Side-chain changes in a minibinder against a DUF6881 protein

The binder covered a surface of the Amycolatopsis DUF6881 domain-containing protein made of strands, their neighbouring loops and part of a helix, with aromatic side chains lying among polar and acidic ones. Structures and outcomes were all computed by structure prediction, and nothing was measured in a laboratory.

Target sequence: MPSYKKVIWHHDYPDQPVLLYSETGDDGYETRKVDLYRDGRQDYADESTSIGTTFLGQEPEPALEEIAADAAFTLFVIDADEFEAVWRSALRSHRPQMSSDEVHG

Starting binder, 88 residues: PPRRRRHMSKTLDLKIDDDDVELDLESDRDDDGVTINATLTDPDGEEYSYSVDVDFDTGERREIGALPYEPVFFYIARLPSGYPYIPR

A model of the two together, with the target as the first chain:
Amino acid sequence: MPSYKKVIWHHDYPDQPVLLYSETGDDGYETRKVDLYRDGRQDYADESTSIGTTFLGQEPEPALEEIAADAAFTLFVIDADEFEAVWRSALRSHRPQMSSDEVHG
Amino acid sequence: PPRRRRHMSKTLDLKIDDDDVELDLESDRDDDGVTINATLTDPDGEEYSYSVDVDFDTGERREIGALPYEPVFFYIARLPSGYPYIPR
Repeated sequence: MPSYKKVIWHHDYPDQPVLLYSETGDDGYETRKVDLYRDGRQDYADESTSIGTTFLGQEPEPALEEIAADAAFTLFVIDADEFEAVWRSALRSHRPQMSSDEVHG
Repeated sequence: PPRRRRHMSKTLDLKIDDDDVELDLESDRDDDGVTINATLTDPDGEEYSYSVDVDFDTGERREIGALPYEPVFFYIARLPSGYPYIPR
């Protein structure tokens, strides 16, 4: 059963993500992730796709207690519905050209 | 299932300070240590290389070379675990 988390990464770099969302398998390996940037960019990755500079780690993620102990991070364990909403948003942000119509919802 | 020996390569196209930069990353990790090799190509086509070996038994780090564009080191840190543990 996968697990899901949202991590706030506290920093002042303009070109690094500020929110790290991940889906993690039982073996500790990331299976999907979304990096959210200050300007709203949402790059994502899964086992077959890497968008932008976002890619899955090649080793198990650090343990939750290690992440939670680091002051640079604020960790939230989230449910699948929250992750799926972020995932779908990221995929939508990289769809081929939308026409001149505005899209609401 | 866990993977005991890891080799990874990834090419990243970055924009840093309005410069288009290509960063090629490779890592090779086993129980004894990890080697990460990075090659950066700047907008003029100039290449820079950097390598770090970490010995897990001694904790010794051996770095060779240097890269322009300091933020590229976040990508080096994220290559193994996905997390930006930066050693600076």

Each variant was made from, and compared with, the best design so far, called the baseline. Binder residues are spelled out below, and three-letter names belong to the target. Changes were made together, so individual effects could only be inferred.

The first variant changed aspartate 28 to glutamate, tyrosine 75 to glutamate and proline 84 to tyrosine. The aspartate had no steady contact, the helical tyrosine lay against Thr53, and the loop proline against Trp9 and Phe73. Predicted binding became weaker. The binder adopted a different pose, with tyrosine 84 reaching Lys33 and Asp35 and glutamate 75 making no steady contact, which obscured the cause.

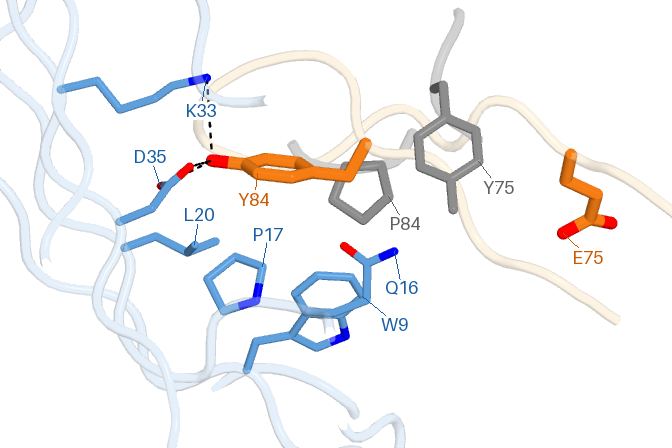
Proline 84 to tyrosine and tyrosine 75 to glutamate near Trp9, Lys33 and Asp35, with the old binder laid onto the new pose (old side chains gray, new orange, target residues blue). Each close-up shows one of several predicted models, with close polar atoms joined by dashes; only those that persist from model to model count as bonds in the text.

The next changed leucine 12 to valine, phenylalanine 74 to tryptophan and proline 84 to glutamine. These had touched, respectively, Phe55; Trp9, Tyr13 and Gln16; and Trp9 and Phe73. The computed consequence was a loss. The pose shifted, valine moved to Thr53, tryptophan kept only Trp9, and glutamine left its aromatic partners, suggesting poorer nonpolar packing.

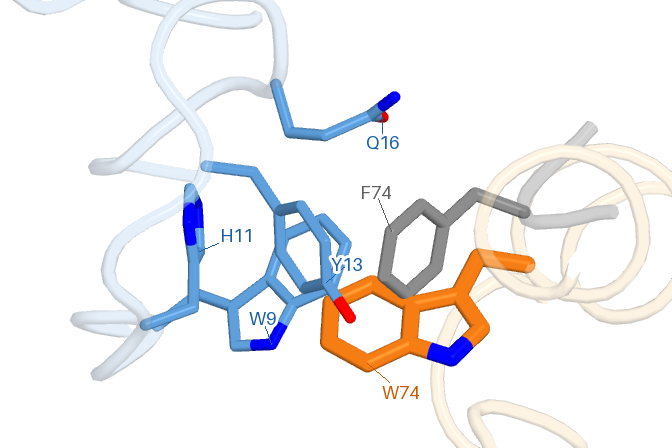
Phenylalanine 74 to tryptophan beside Trp9, Tyr13 and Gln16.

Proline 1 to phenylalanine, arginine 29 to lysine and phenylalanine 74 to glutamine followed. The proline had grazed Asp27 and Tyr29, the arginine formed a salt bridge with Glu59, and the phenylalanine rested on Trp9 and Tyr13. The set was predicted to be strongly detrimental. No reliable complex emerged, possibly because a polar amide could not replace the ring at 74.

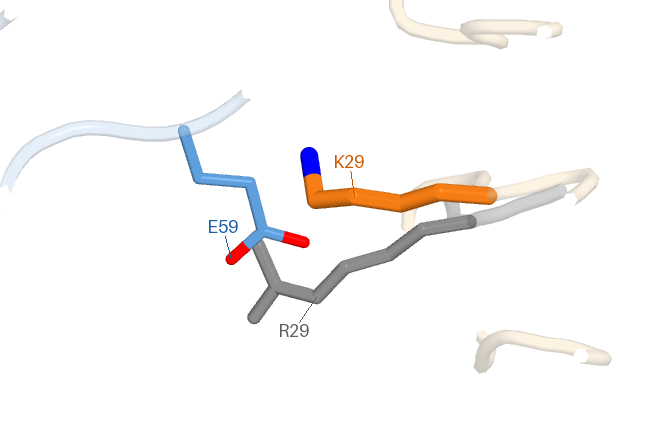
Arginine 29 to lysine near Glu59, with the variant laid onto the earlier pose.

Another variant changed arginine 6 to lysine, leucine 79 to phenylalanine and proline 80 to leucine. The arginine had hydrogen-bonded to Gln58, the leucine lay on Phe55, and the proline on Glu59. It was modelled as a greatly improved binder and became the baseline. Lysine 6 lost contact, while positions 79 and 80 kept their packing partners and backbone bonds to Gln58, and arginine 61 gained a salt bridge with Glu59. Aromatic packing against Phe55 and removal of a proline from the helix may both have helped.

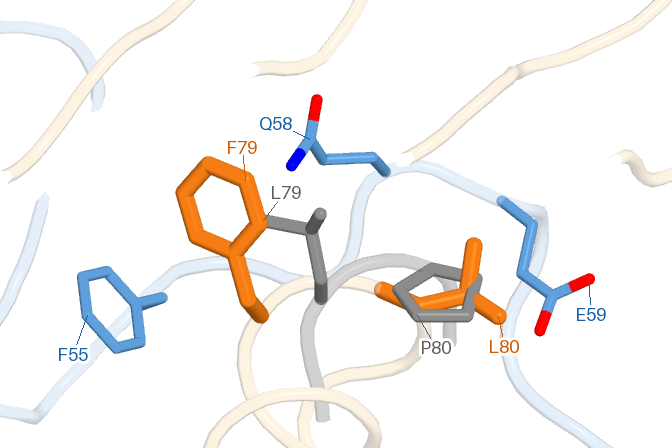
Proline 80 to leucine and leucine 79 to phenylalanine beside Phe55, Gln58 and Glu59.

Leucine 25 to lysine, glutamate 70 to methionine and phenylalanine 79 to valine came next. Only the phenylalanine had steady contacts, with Phe55 and Gln58. Predicted binding was much weaker, and the binder could not be placed reliably. Valine may have been too short to cover Phe55, or lysine may have disturbed the binder's sheet.

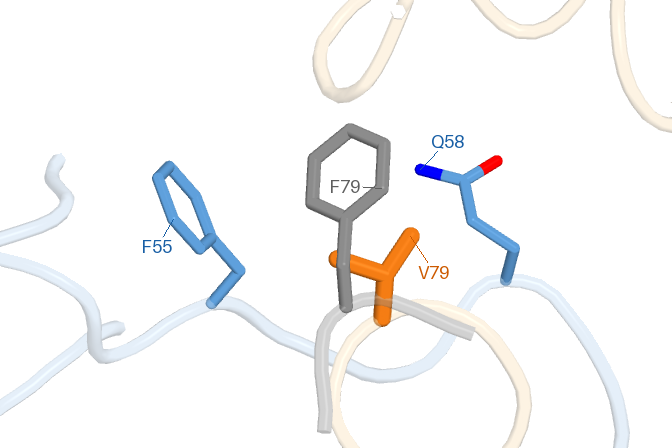
Phenylalanine 79 to valine near Phe55 and Gln58.

Alanine 66 to glutamate, proline 71 to methionine and isoleucine 86 to glutamate altered two loop residues without steady contacts and a helical proline that skimmed Tyr13 and Gln16. The computed result was a gain, and all three were carried forward. Methionine packed against both residues, plausibly through its longer, flexible side chain. Neither glutamate engaged the target.

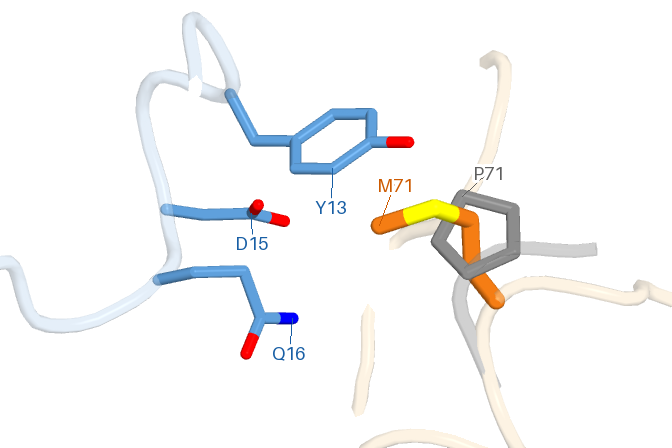
Proline 71 to methionine beside Tyr13 and Gln16.

The next variant changed glutamate 22 to valine, glutamate 63 to tyrosine and tyrosine 85 to phenylalanine. Only the tyrosine had touched the target steadily, at Pro62, Asp70 and Phe73. The changes were predicted to be beneficial and entered the baseline. Phenylalanine added Glu66 and Ile67, perhaps settling closer without the hydroxyl. The other positions stayed out of contact, although shedding negative charge might also have suited this acidic target.

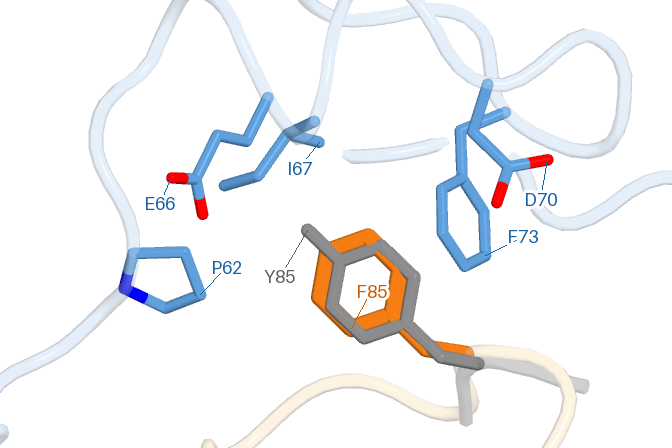
Tyrosine 85 to phenylalanine among Pro62, Glu66, Ile67, Asp70 and Phe73.

Isoleucine 36 to tyrosine, phenylalanine 56 to leucine and arginine 78 to tryptophan were then combined. The isoleucine had touched Gln58 and the phenylalanine Glu59 and Pro60, while the helical arginine paired with Asp35 and hydrogen-bonded to Gln16 and Thr53. The model gave a severely compromised binder. Tyrosine gained a bond to Glu59, but leucine lost contact, and tryptophan packed on Trp9, Pro17 and Phe55 without those polar bonds. Bulk apparently could not substitute for the arginine's charge and hydrogen bonding.

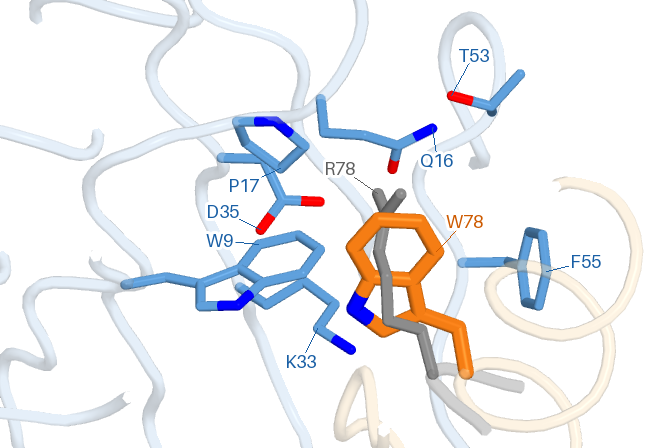
Arginine 78 to tryptophan among Trp9, Gln16, Asp35 and Phe55.

Valine 54 to threonine, arginine 61 to glycine and phenylalanine 85 to valine replaced a glancing contact with Glu59, the salt bridge to it, and the ring between Pro62 and Phe73. Binding was predicted to weaken greatly. Threonine hydrogen-bonded to Glu59, but the salt bridge vanished and valine 85 only brushed its neighbours; both losses probably mattered.

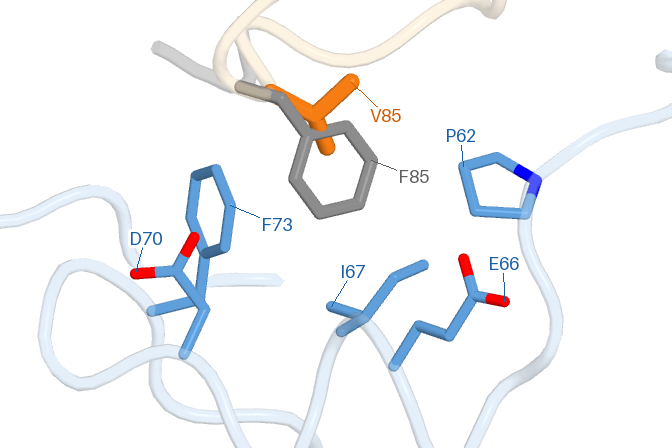
Phenylalanine 85 to valine near Pro62, Ile67 and Phe73.

Another variant changed leucine 14 to lysine, valine 54 to proline and phenylalanine 85 to leucine. The first two had lightly touched Thr53 and Glu59, respectively, and the ring spanned Pro62 to Phe73. The computed outcome was a loss. Lysine paired with Asp15, but leucine 85 gave up Ile67 and Asp70. Proline, a poor strand residue, may also have displaced phenylalanine 56, which lost its contacts.

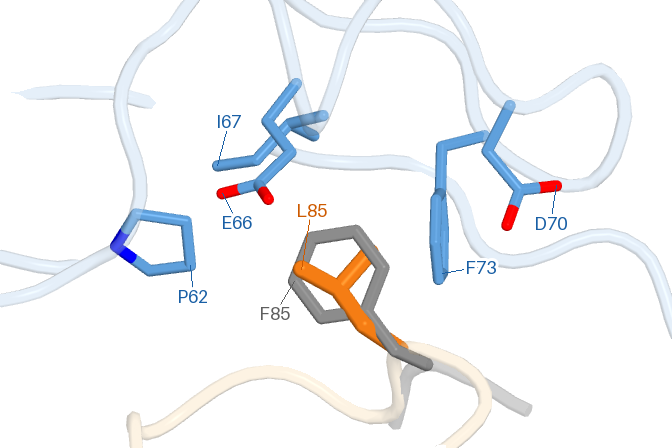
Phenylalanine 85 to leucine near Pro62, Glu66 and Phe73.

Arginine 29 to glutamate, leucine 80 to valine and serine 81 to glycine followed. The arginine had touched Tyr29 and the Gln58 backbone; both helical residues lay on Glu59, and the serine also on Pro62. The set was strongly detrimental in the prediction. Glutamate sat near Glu59, probably repelling it, while valine kept only backbone bonds and glycine made faint contacts.

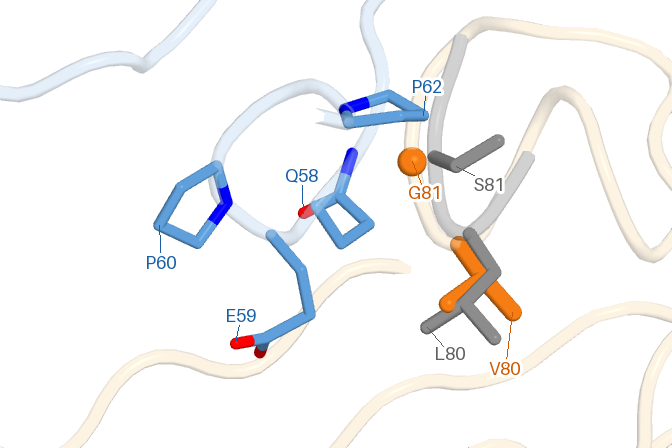
Serine 81 to glycine and leucine 80 to valine beside Gln58, Glu59 and Pro62.

The next changed leucine 12 to proline, valine 34 to isoleucine and tyrosine 75 to tryptophan. The leucine had covered Thr53 and Phe55, the valine grazed Gln58 and Glu59, and the tyrosine touched Thr53 and hydrogen-bonded to Gln16. The modelled binder was badly compromised. Isoleucine packed on Gln58 and tryptophan on Gln16 and Thr53, but proline lost contact and nearby lysine 10 released Ser50, suggesting a distorted first strand.

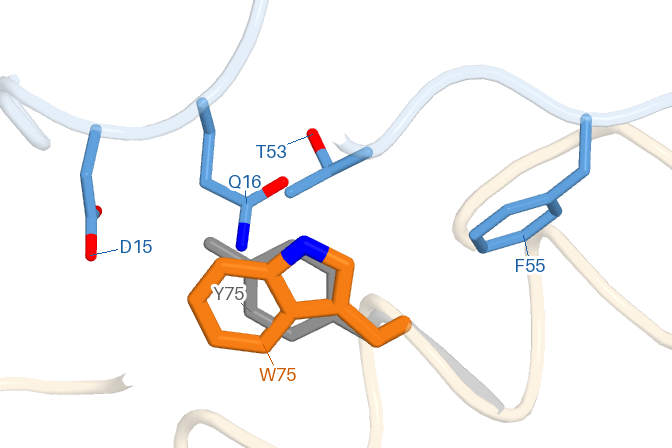
Tyrosine 75 to tryptophan near Gln16 and Thr53.

Lysine 10 to arginine, leucine 14 to phenylalanine and proline 84 to serine were tried together. The lysine had hydrogen-bonded to Ser50 and Gly52, the leucine skimmed Thr53, and the proline lay on Trp9 and Phe73. Expected binding was far weaker. Arginine retained Ser50 but lost the backbone bonds, and the other two made no steady contact. Serine may have loosened the loop, since tyrosine 83 also lost its bond to Ser22.

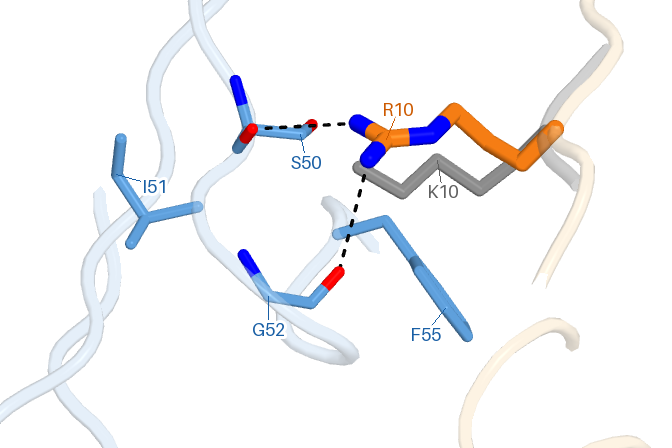
Lysine 10 to arginine beside Ser50 and Gly52.

A further variant changed arginine 4 to alanine, tyrosine 83 to asparagine and phenylalanine 85 to valine. The arginine had no steady partner, the tyrosine touched Val7, Ser22, Pro62 and Ile67, and the phenylalanine spanned Pro62 to Phe73. A loss was computed. Asparagine kept only Ile67 and valine only Phe73, consistent with underfilling. The drop was smaller than with the earlier valine 85 variant, implicating that variant's other changes as well.

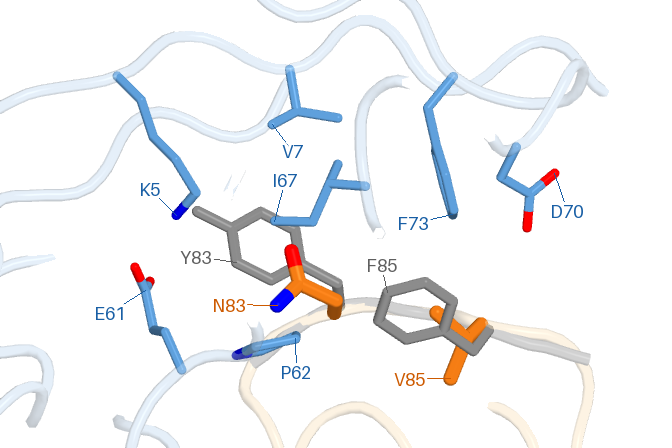
Tyrosine 83 to asparagine and phenylalanine 85 to valine near Val7, Pro62, Ile67 and Phe73.

Leucine 12 to phenylalanine, leucine 80 to alanine and proline 84 to threonine altered contacts with Thr53 and Phe55, with Gln58 and Glu59, and with Trp9 and Phe73, respectively. They were predicted to be highly detrimental. Phenylalanine and alanine kept their partners, but threonine lost both and lysine 10 lost its hydrogen bonds. Crowding in the first strand and loss of the proline's packing were plausible causes.

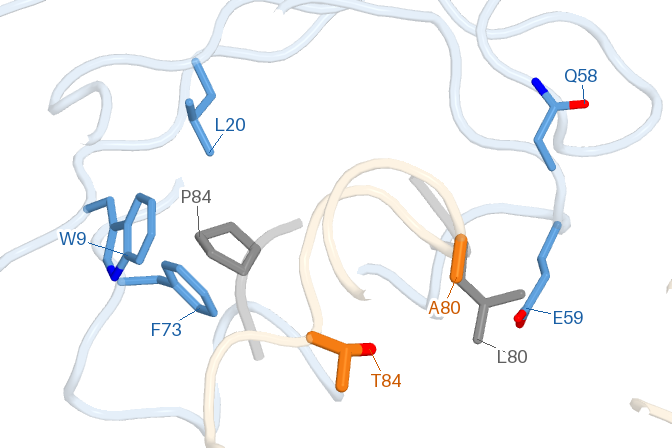
Leucine 80 to alanine and proline 84 to threonine near Trp9, Glu59 and Phe73.

Leucine 14 to glycine, tyrosine 75 to leucine and tyrosine 83 to aspartate removed a light Thr53 contact and rings bonded to Gln16 and Ser22. This was modelled as a far poorer binder, with no dependable placement. Aspartate may have been a poor match for the nonpolar site around Val7 and Ile67, though the other changes could equally have contributed.

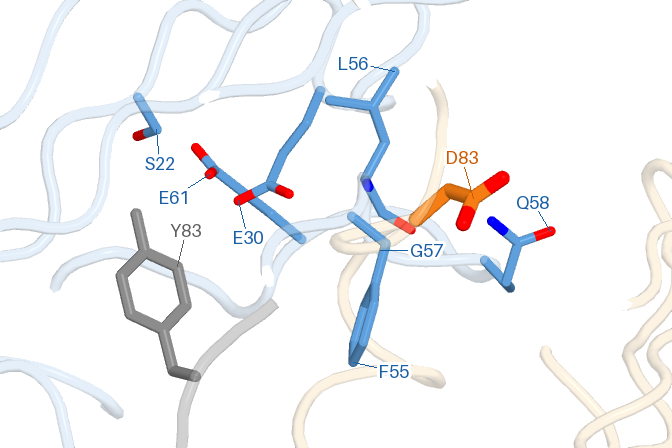
Tyrosine 83 to aspartate near Ser22 and Glu61, with the variant laid onto the earlier pose.

The next variant changed lysine 15 to glutamate, valine 34 to leucine and phenylalanine 74 to tyrosine. The lysine had grazed Asp15 and the valine Gln58 and Glu59, while the ring lay on Trp9 and Tyr13. Predicted binding was about as strong as before, and the baseline was retained. Leucine packed on Gln58 and Glu59, and tyrosine kept its partners and hydrogen-bonded to Tyr13, so the site appeared to tolerate a hydroxyl.

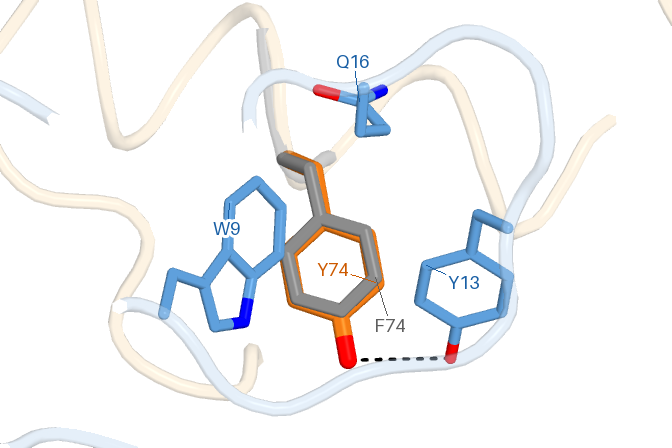
Phenylalanine 74 to tyrosine beside Trp9 and Tyr13.

Arginine 29 to tyrosine, phenylalanine 56 to tyrosine and phenylalanine 79 to tryptophan replaced residues touching, respectively, Tyr29 and Gln58, Glu59 and Pro60, and Phe55 and Gln58. The computed effect was a loss. Both tyrosines hydrogen-bonded to Glu59, perhaps displacing arginine 61, whose salt bridge disappeared. Tryptophan kept its partners but may have crowded leucine 25 off Phe55.

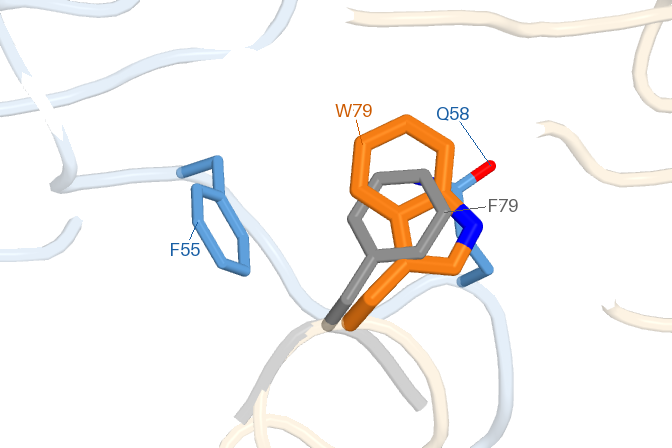
Phenylalanine 79 to tryptophan beside Phe55 and Gln58.

The best design carried lysine 6, valine 22, tyrosine 63, glutamate 66, methionine 71, phenylalanine 79, leucine 80, phenylalanine 85 and glutamate 86. It had a confidently modelled interface and was predicted to bind far better than the start.

Final sequence: PPRRRKHMSKTLDLKIDDDDVVLDLESDRDDDGVTINATLTDPDGEEYSYSVDVDFDTGERRYIGELPYEMVFFYIARFLSGYPFEPR

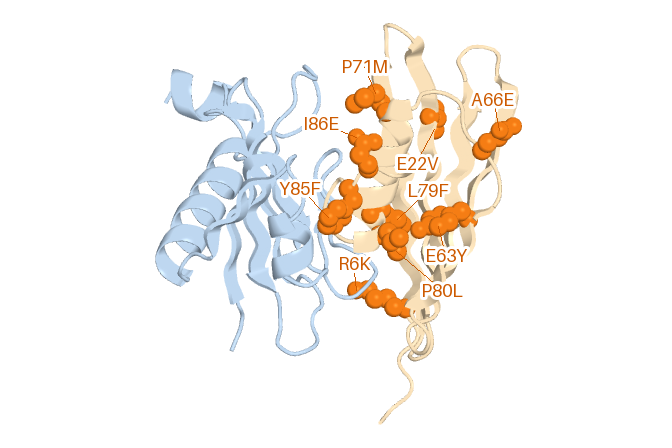
The final complex, with the target pale blue, the binder pale orange and side chains differing from the start as orange spheres.

The predictions favored a binder whose helix and following loop supplied fitted nonpolar side chains: methionine 71 against Tyr13, phenylalanine or tyrosine 74 against Trp9, phenylalanine 79 on Phe55, and leucine 80 beside Glu59. Tyrosine 83, proline 84 and phenylalanine 85 covered the surface from Val7 and Trp9 to Pro62, Ile67 and Phe73, and leucine 12 covered Thr53 and Phe55. Favored polar anchors were arginine 78 to Asp35, arginine 61 to Glu59, lysine 10 to Ser50 and Gly52, tyrosine 75 to Gln16, and backbone bonds from 79 and 80 to Gln58 and Glu59. With the caveat that no change was isolated, the predictions disfavored small or polar replacements at 83 to 85, prolines within strands, negative charge beside Glu59, and tryptophan in place of residues that already fitted.